Interviewer: The target is an ABM domain-containing protein from Venturia: MSTQSTIHITFELPPKSLPKFYNALKTLQQHVIAEPECVYFNCFELPKQPGKVRIVKIWNQDKKWRKEAQARKSYYEPFMRVVNALETKPKKVEALQPIEGFYFGR

The starting binder is a nanobody, numbered sequentially along its chain: QVQLQESGGGLVQAGGSLRLSCAASGNIVRRYSIGWYRQAPGKEREFVAAINPNGNTDYADSVKGRFTISRDNAKNTVYLQMNSLKPEDTAVYYCASDWGDYWGQGTQVTVSS

Modelled complex:
Amino acid sequence: MSTQSTIHITFELPPKSLPKFYNALKTLQQHVIAEPECVYFNCFELPKQPGKVRIVKIWNQDKKWRKEAQARKSYYEPFMRVVNALETKPKKVEALQPIEGFYFGR
Amino acid sequence: QVQLQESGGGLVQAGGSLRLSCAASGNIVRRYSIGWYRQAPGKEREFVAAINPNGNTDYADSVKGRFTISRDNAKNTVYLQMNSLKPEDTAVYYCASDWGDYWGQGTQVTVSS
């Protein structure tokens, strides 16, 4: 059985702040994708919702591992400082549970 | 290790007020958003309010104007001031970090009519 966990994080930022946000996100991305457990990382805008940006991460580890690993990773601190200063509302985090039998990737 | 502890719940008559506290260990209050969620019996847990380290807030529509979230960085604590309480506010209230990975044990709020 594959043990995966999926996280969606939606940010609300002033559109003028997006370049600074994306610069900080690129640095964070390099740390996250270097983890062997990271199987997917992508960043999306939400159409017709200026300033709303969503990150999707998939780990090849369960929720317990992700919860413990994320609490211990100091490389999030510089990113969180930038986000905390720029966001107009606190980000929203959604943990998604995969439903067995639907995964397909090339 | 991160720990969150809620306090301040109790029994109150409709129209009354309560102030909930969420005491955190570590750097959580200075680094991450803290939110309040509530769950009534037989219902799904729902978002109530959140505050980020810089003081920006968000509220569920059902509590806007009645509830105020605030933070005290020196005490590593987040507060939920609940005014004009209604029986439908009755629930167990939980605080949680913005990654959803750390939750307190909950504090009961009961609002009698």

All structures and binding effects here are predicted, not measured.

What does the first step, R31K/D58E, do?

Designer: Predicted affinity is lower, so the starting design remains the incumbent. In CDR1, lysine keeps the salt bridge to target E77 and adds a backbone hydrogen bond to target N84. In CDR2, the longer glutamate loses the salt bridges to target K89 and K92 and sits near target E12, where like charges may repel.

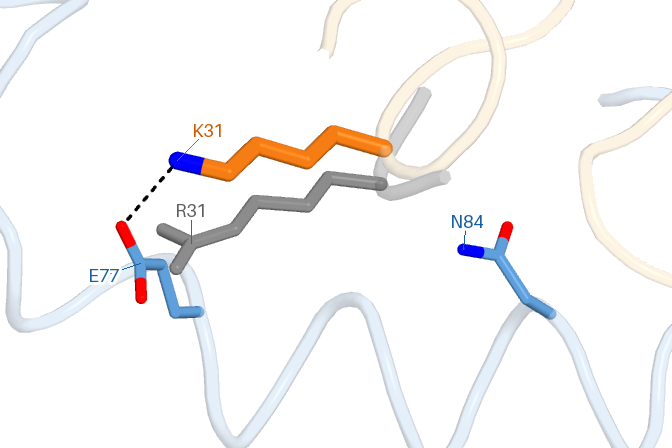
Binder mutation R31K is shown with the old side chain gray, the new one orange, and target E77 and N84 blue. Each close-up shows one of several predicted models, with close polar atoms joined by dashes; the description keeps to bonds found in a majority of the models.

Interviewer: What about N56D/Y102F?

Designer: It scores far below the incumbent. Binder N56, in CDR2, and Y102, in CDR3, originally hydrogen-bond to the target backbone at E87 and K67 respectively. The variant cannot be placed reliably, so its contacts offer no explanation.

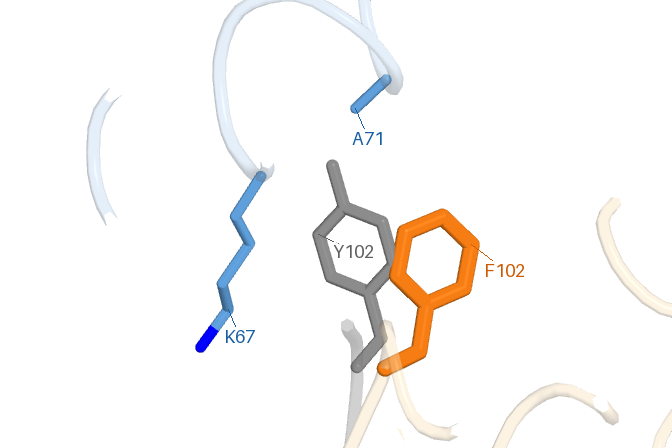
Y102F is overlaid on the earlier pose beside target K67 and A71.

Interviewer: How does N52W/P53V fare in CDR2?

Designer: Predicted affinity is much lower, and the pose is again uncertain. In the incumbent, N52 hydrogen-bonds to target E87 and the N84 backbone, while binder P53 rests against N84. A bulky tryptophan may not fit this polar site, and losing proline could also loosen the loop.

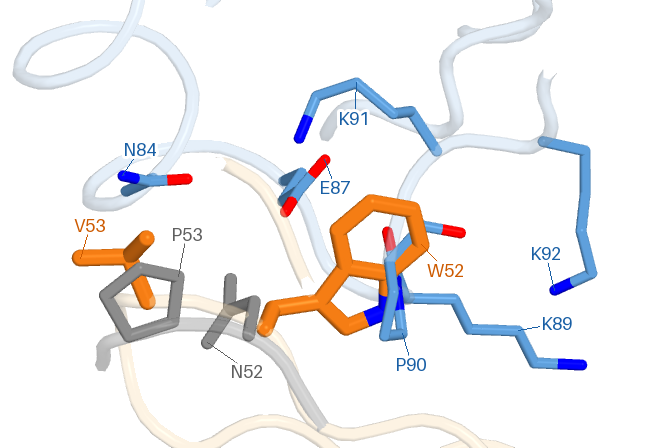
N52W/P53V is overlaid on the earlier pose near target N84, E87 and P90.

Interviewer: And V29F/G100L?

Designer: This pair scores above the starting design and becomes the incumbent. In CDR3, leucine packs against target helix residue A71, where glycine has no stable contact, though binder Y102 loses its bond to target K67. The added nonpolar packing plausibly helps. Neither residue at binder position 29 steadily touches the target, but an indirect contribution is possible.

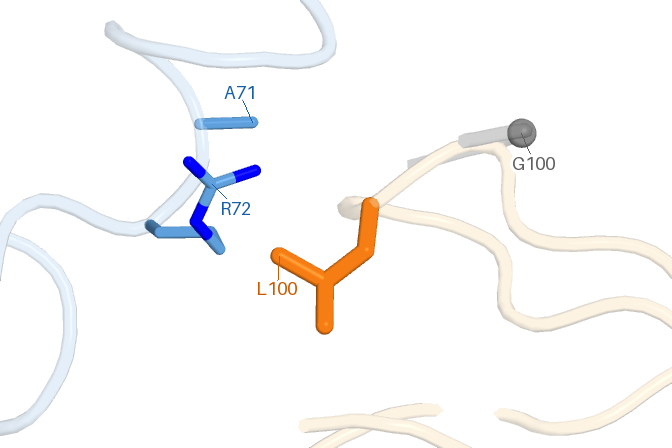
G100L appears beside target A71 and R72, with the old binder overlaid on the new pose.

Interviewer: What happens with A50V/W99L?

Designer: It is predicted to destabilize the complex and is dropped. Binder W99 lies against target I9, Y76, M80 and K91; the smaller leucine gains V93 but loses the aromatic Y76. Valine keeps alanine's contact with target P90, yet nearby binder N52 and D58 lose packing. Either mutation could be responsible.

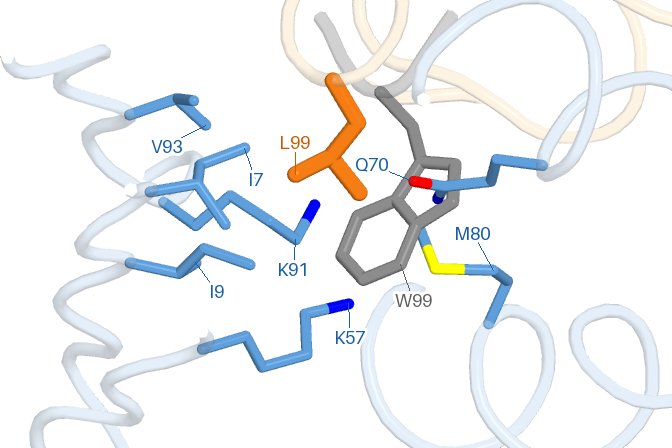
W99L is shown among target I9, M80, K91 and V93.

Interviewer: How about R31I/D98F?

Designer: Predicted affinity is higher, and both mutations carry forward. Isoleucine gives up the salt bridge to target E77 but lies along the helix at E77, M80 and R81. Methionine and the carbon stems of charged residues offer a nonpolar surface that may suit it. Binder position 98 only grazes the target before and after, so its share is unclear.

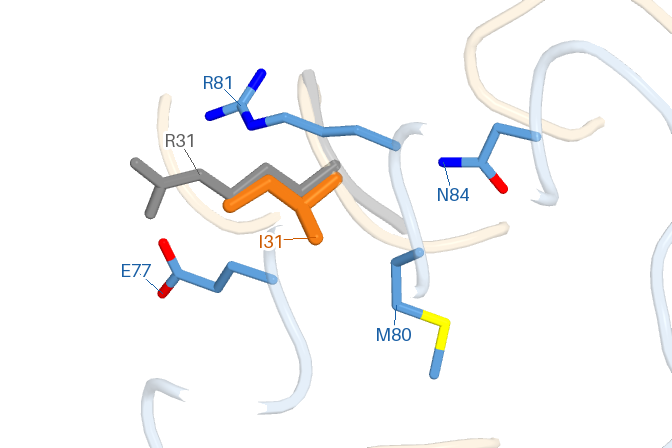
R31I is shown against target E77, M80, R81 and N84.

Interviewer: What does F29L/L100G do?

Designer: It scores far below the incumbent. Returning to glycine removes the packing against target A71, and binder W99 and Y102 lose hydrogen bonds to the target, suggesting that leucine helps hold CDR3 in place. Binder position 29 still makes no lasting contact.

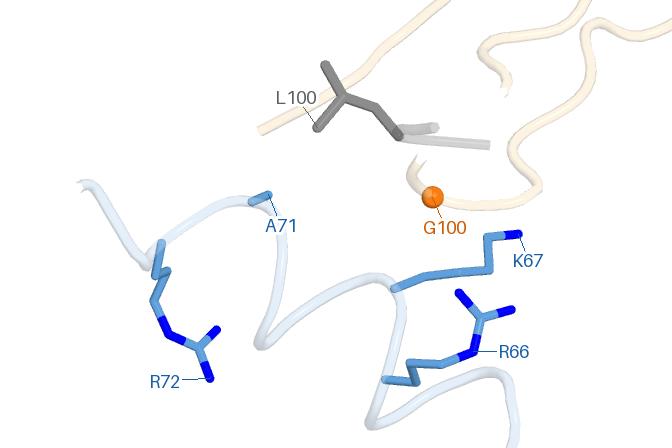
L100G appears with target R66, K67, A71 and R72.

Interviewer: And I51L/D58E, in CDR2?

Designer: Predicted affinity is lower. Glutamate keeps the salt bridge to target K92 and gains packing against P90, but loses the bridge to K89, perhaps because its extra length misplaces the charge. Binder position 51 just brushes target P90 either way.

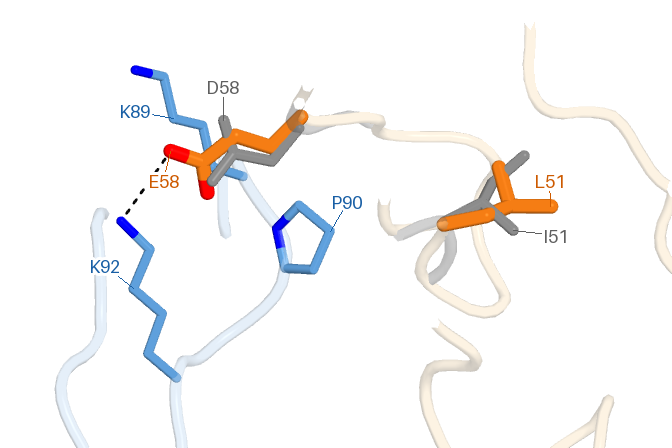
I51L/D58E is shown near target K89, P90 and K92.

Interviewer: What comes of Y32N/I51L?

Designer: It is predicted to destabilize the complex greatly. The binder's Y32 ring, in CDR1, rests on target M80, which the small, polar asparagine hardly reaches. Binder Y102 also loses its hold on target R72. Uncovering the methionine is a likely cost, though I51L may contribute.

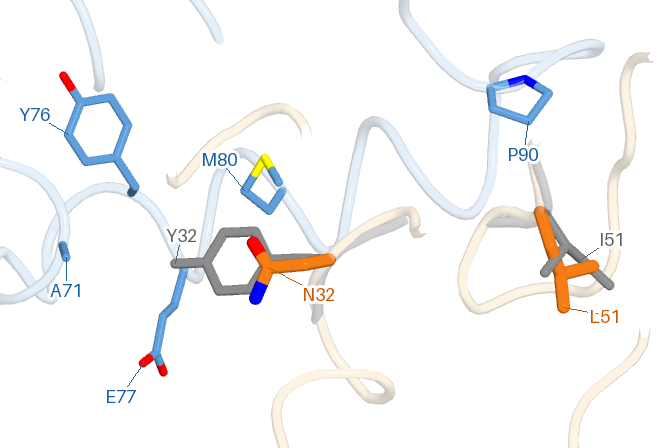
Y32N/I51L appears with target Y76, M80 and P90.

Interviewer: How does D58S/W99M compare?

Designer: It scores far below the incumbent. Serine loses the salt bridges to target K89 and K92. Methionine still reaches target I9 and M80 and adds F11, but loses Y76 and the hydrogen bonds to R66 and A71. The binder shifts, possibly because two anchors are disturbed together.

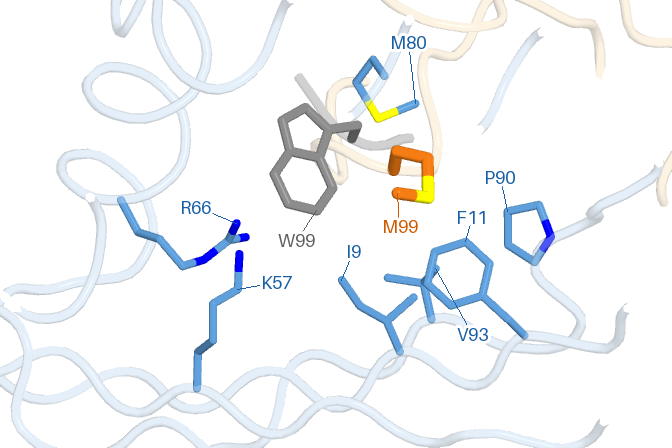
W99M is shown among target I9, F11 and M80.

Interviewer: What about Y32I/Y102W?

Designer: Predicted affinity is much lower. The binder's tyrosines engage target M80 and R72 respectively, and neither replacement keeps a stable contact. Binder I31 also comes off M80, and W99 loses hydrogen bonds. Hydrophobicity alone apparently cannot substitute for fit.

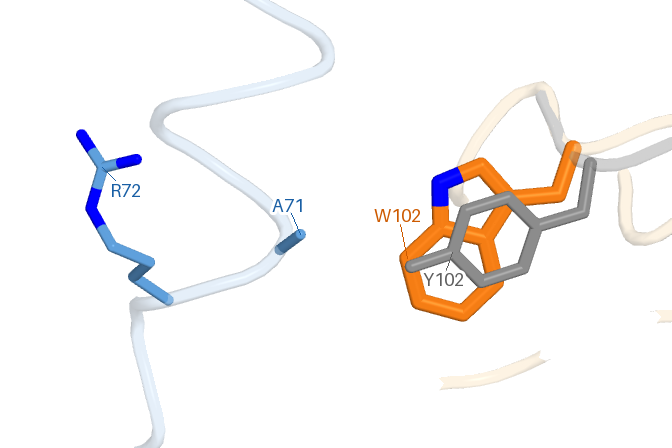
Y102W appears beside target A71 and R72.

Interviewer: And I31T/L100F?

Designer: That scores below the incumbent. The smaller threonine retains target E77 and M80 but loses R81. Phenylalanine settles against target Q70 instead of A71, while binder W99 and Y102 lose hydrogen bonds, so the ring may unsettle CDR3.

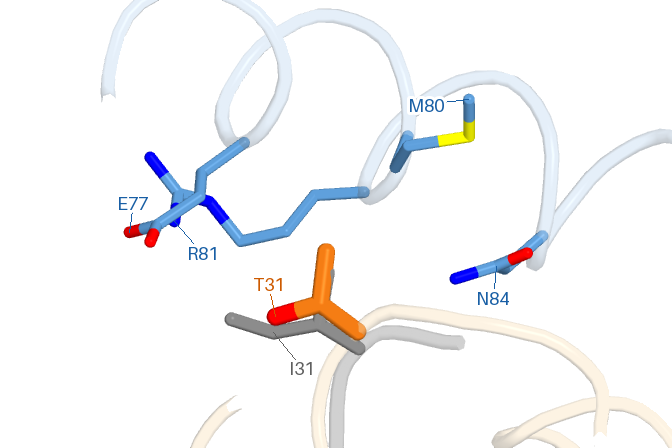
I31T is shown against target E77, M80, R81 and N84.

Interviewer: What happens with I51L/N52L?

Designer: It is predicted to destabilize the complex severely, and no reliable pose emerges. Leucine is close to asparagine in size, but its side chain cannot make N52's hydrogen bonds to target N84 and E87. That suggests polarity matters here, although the accompanying I51L prevents a clean attribution.

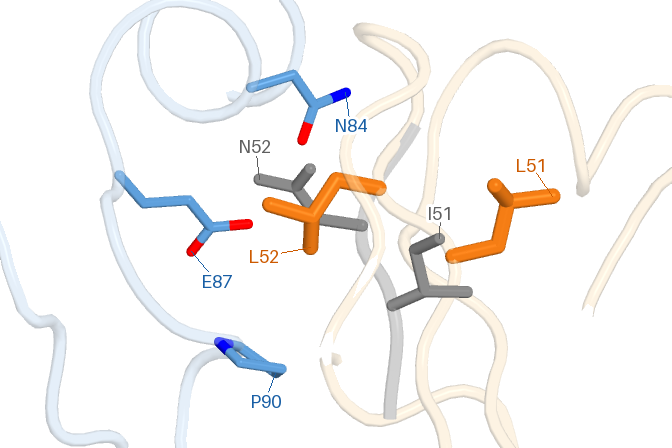
I51L/N52L is shown with target N84, E87 and P90.

Interviewer: How does S33T/Y102M fare?

Designer: Predicted affinity is essentially unchanged, and the incumbent stays. In CDR1, threonine packs against target P90, which serine only skims. Methionine gives up tyrosine's hydrogen bond and most of its contact with target R72. The effects may cancel, or both may be small.

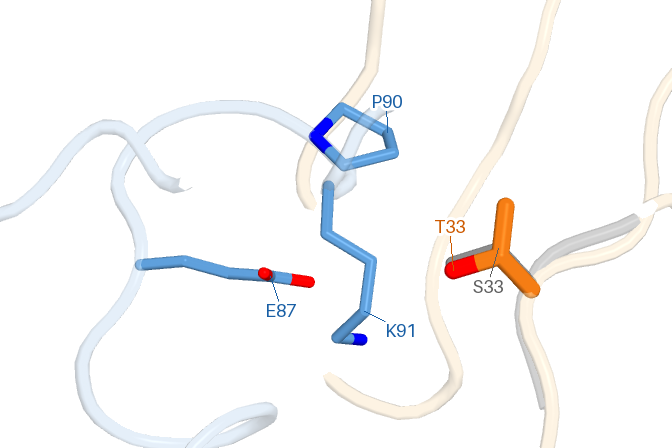
S33T appears near target E87, P90 and K91.

Interviewer: What does I31L/L100R do?

Designer: It scores below the incumbent. Leucine, branched differently from isoleucine, keeps target E77 and R81 but misses M80. Arginine still touches target A71, but brings positive charge to an already basic helix, and binder Y102 stops packing against target R72. Either change could explain the result.

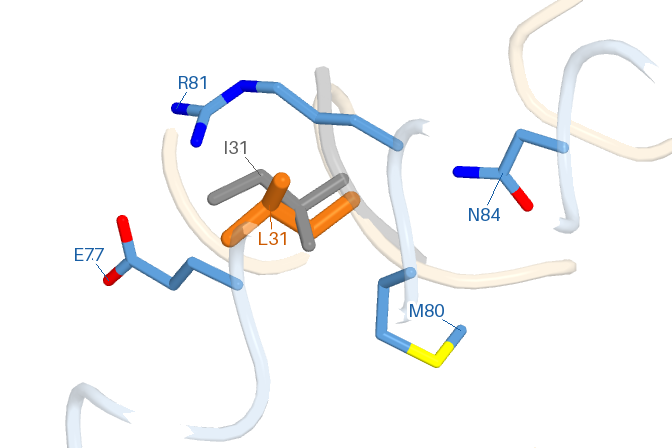
I31L is shown against target E77, M80, R81 and N84.

Interviewer: And N56R/Y102T?

Designer: This pair is predicted to stabilize the complex and becomes the incumbent. Where asparagine only touches target T88, arginine lies along T88 and K89 and hydrogen-bonds to the backbone of A85 and E87. Its reach and multiple donors probably suit those carbonyls. Threonine loses tyrosine's packing against target R72 but keeps a hydrogen bond to it.

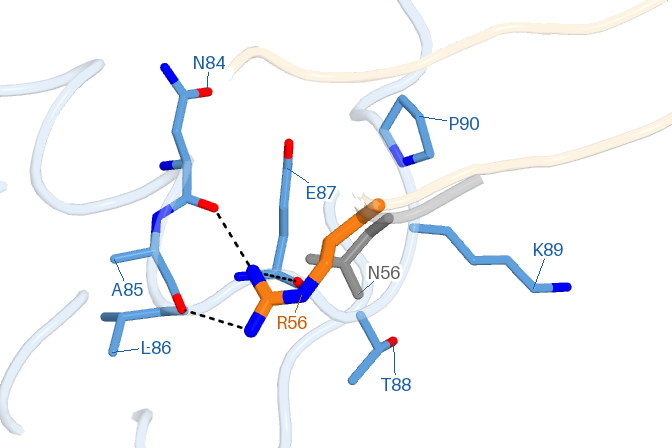
N56R appears alongside target A85, E87, T88 and K89.

Interviewer: What comes of R56N/L100G?

Designer: Predicted affinity is far lower. Asparagine retains only the bond to the target's E87 backbone. Glycine loses the packing against target A71 and R72, and binder W99 and T102 lose their hydrogen bonds to those residues, echoing the earlier return to glycine.

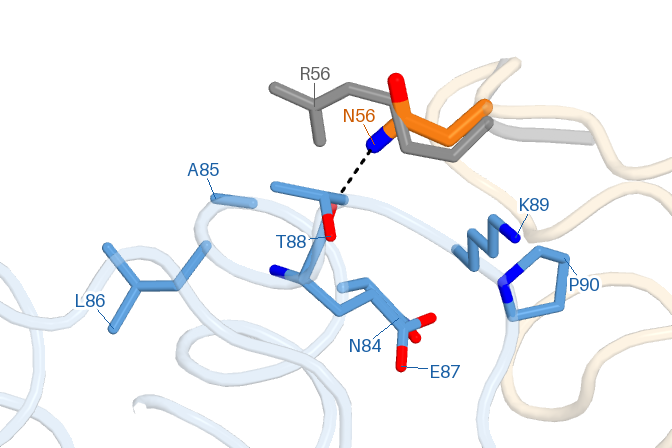
R56N appears alongside target A85, E87, T88 and K89.

Interviewer: How about D58F/L100E?

Designer: It scores below the incumbent. Phenylalanine trades the salt bridge to target K89 for packing along the E87–P90 loop. Glutamate leaves target A71 and R72 to form salt bridges with K57 and R66. The binder shifts, and its A50, N52 and R56 lose contacts with that loop, which may outweigh the new charge pairs.

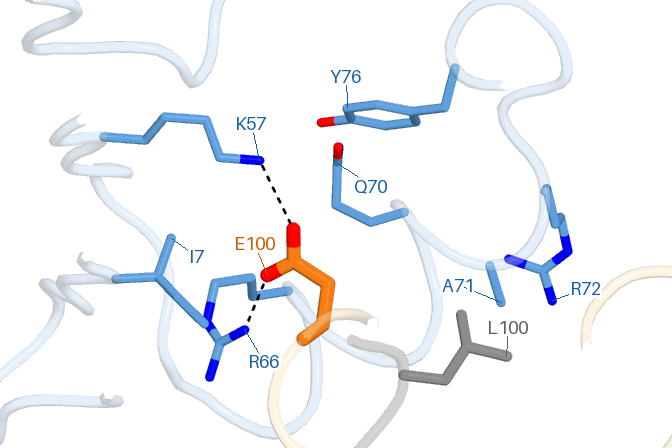
L100E is shown among target K57, R66, Q70 and A71.

Interviewer: Which design is best overall?

Designer: The one carrying V29F/R31I/N56R/D98F/G100L/Y102T, which scores far above the start and has a confidently predicted interface: QVQLQESGGGLVQAGGSLRLSCAASGNIFRIYSIGWYRQAPGKEREFVAAINPNGRTDYADSVKGRFTISRDNAKNTVYLQMNSLKPEDTAVYYCASFWLDTWGQGTQVTVSS

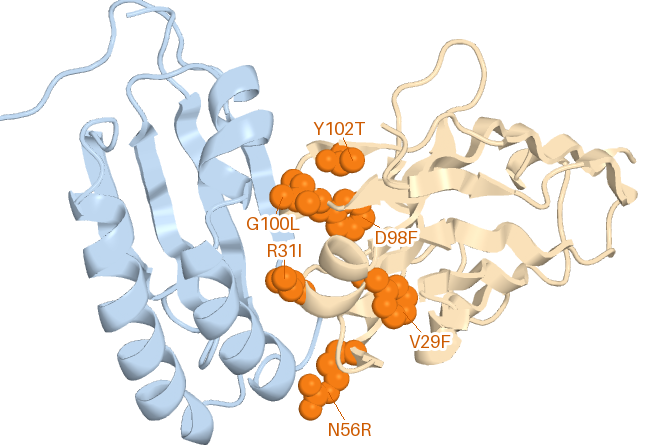
The final complex shows the target pale blue and the binder pale orange, with side chains that differ from the start as orange spheres.

Interviewer: What does this target want from a binder?

Designer: Because the mutations come in pairs, individual preferences are inferences. Against the target's helices, the predictions favor well-fitted hydrophobic side chains: binder I31 and Y32 on target M80, binder W99 across target Y76, M80 and strand residue I9, and binder L100 on target A71 and R72. Binder position 102 accepts a small hydroxyl side chain that bonds to R72.

Around the target's E87–P90 loop, they favor polar partners on the binder: a compact hydrogen-bonding N52, a long R56 reaching the backbone, and a short acidic D58 paired with target K89.

The predictions disfavor glycine, charge or an aromatic ring at binder position 100, hydrophobic replacements for N52, removing the rings of Y32 or W99, and lengthening or neutralizing D58. Even conservative swaps, and changes that add salt bridges, tend to lower predicted affinity when existing contacts are lost.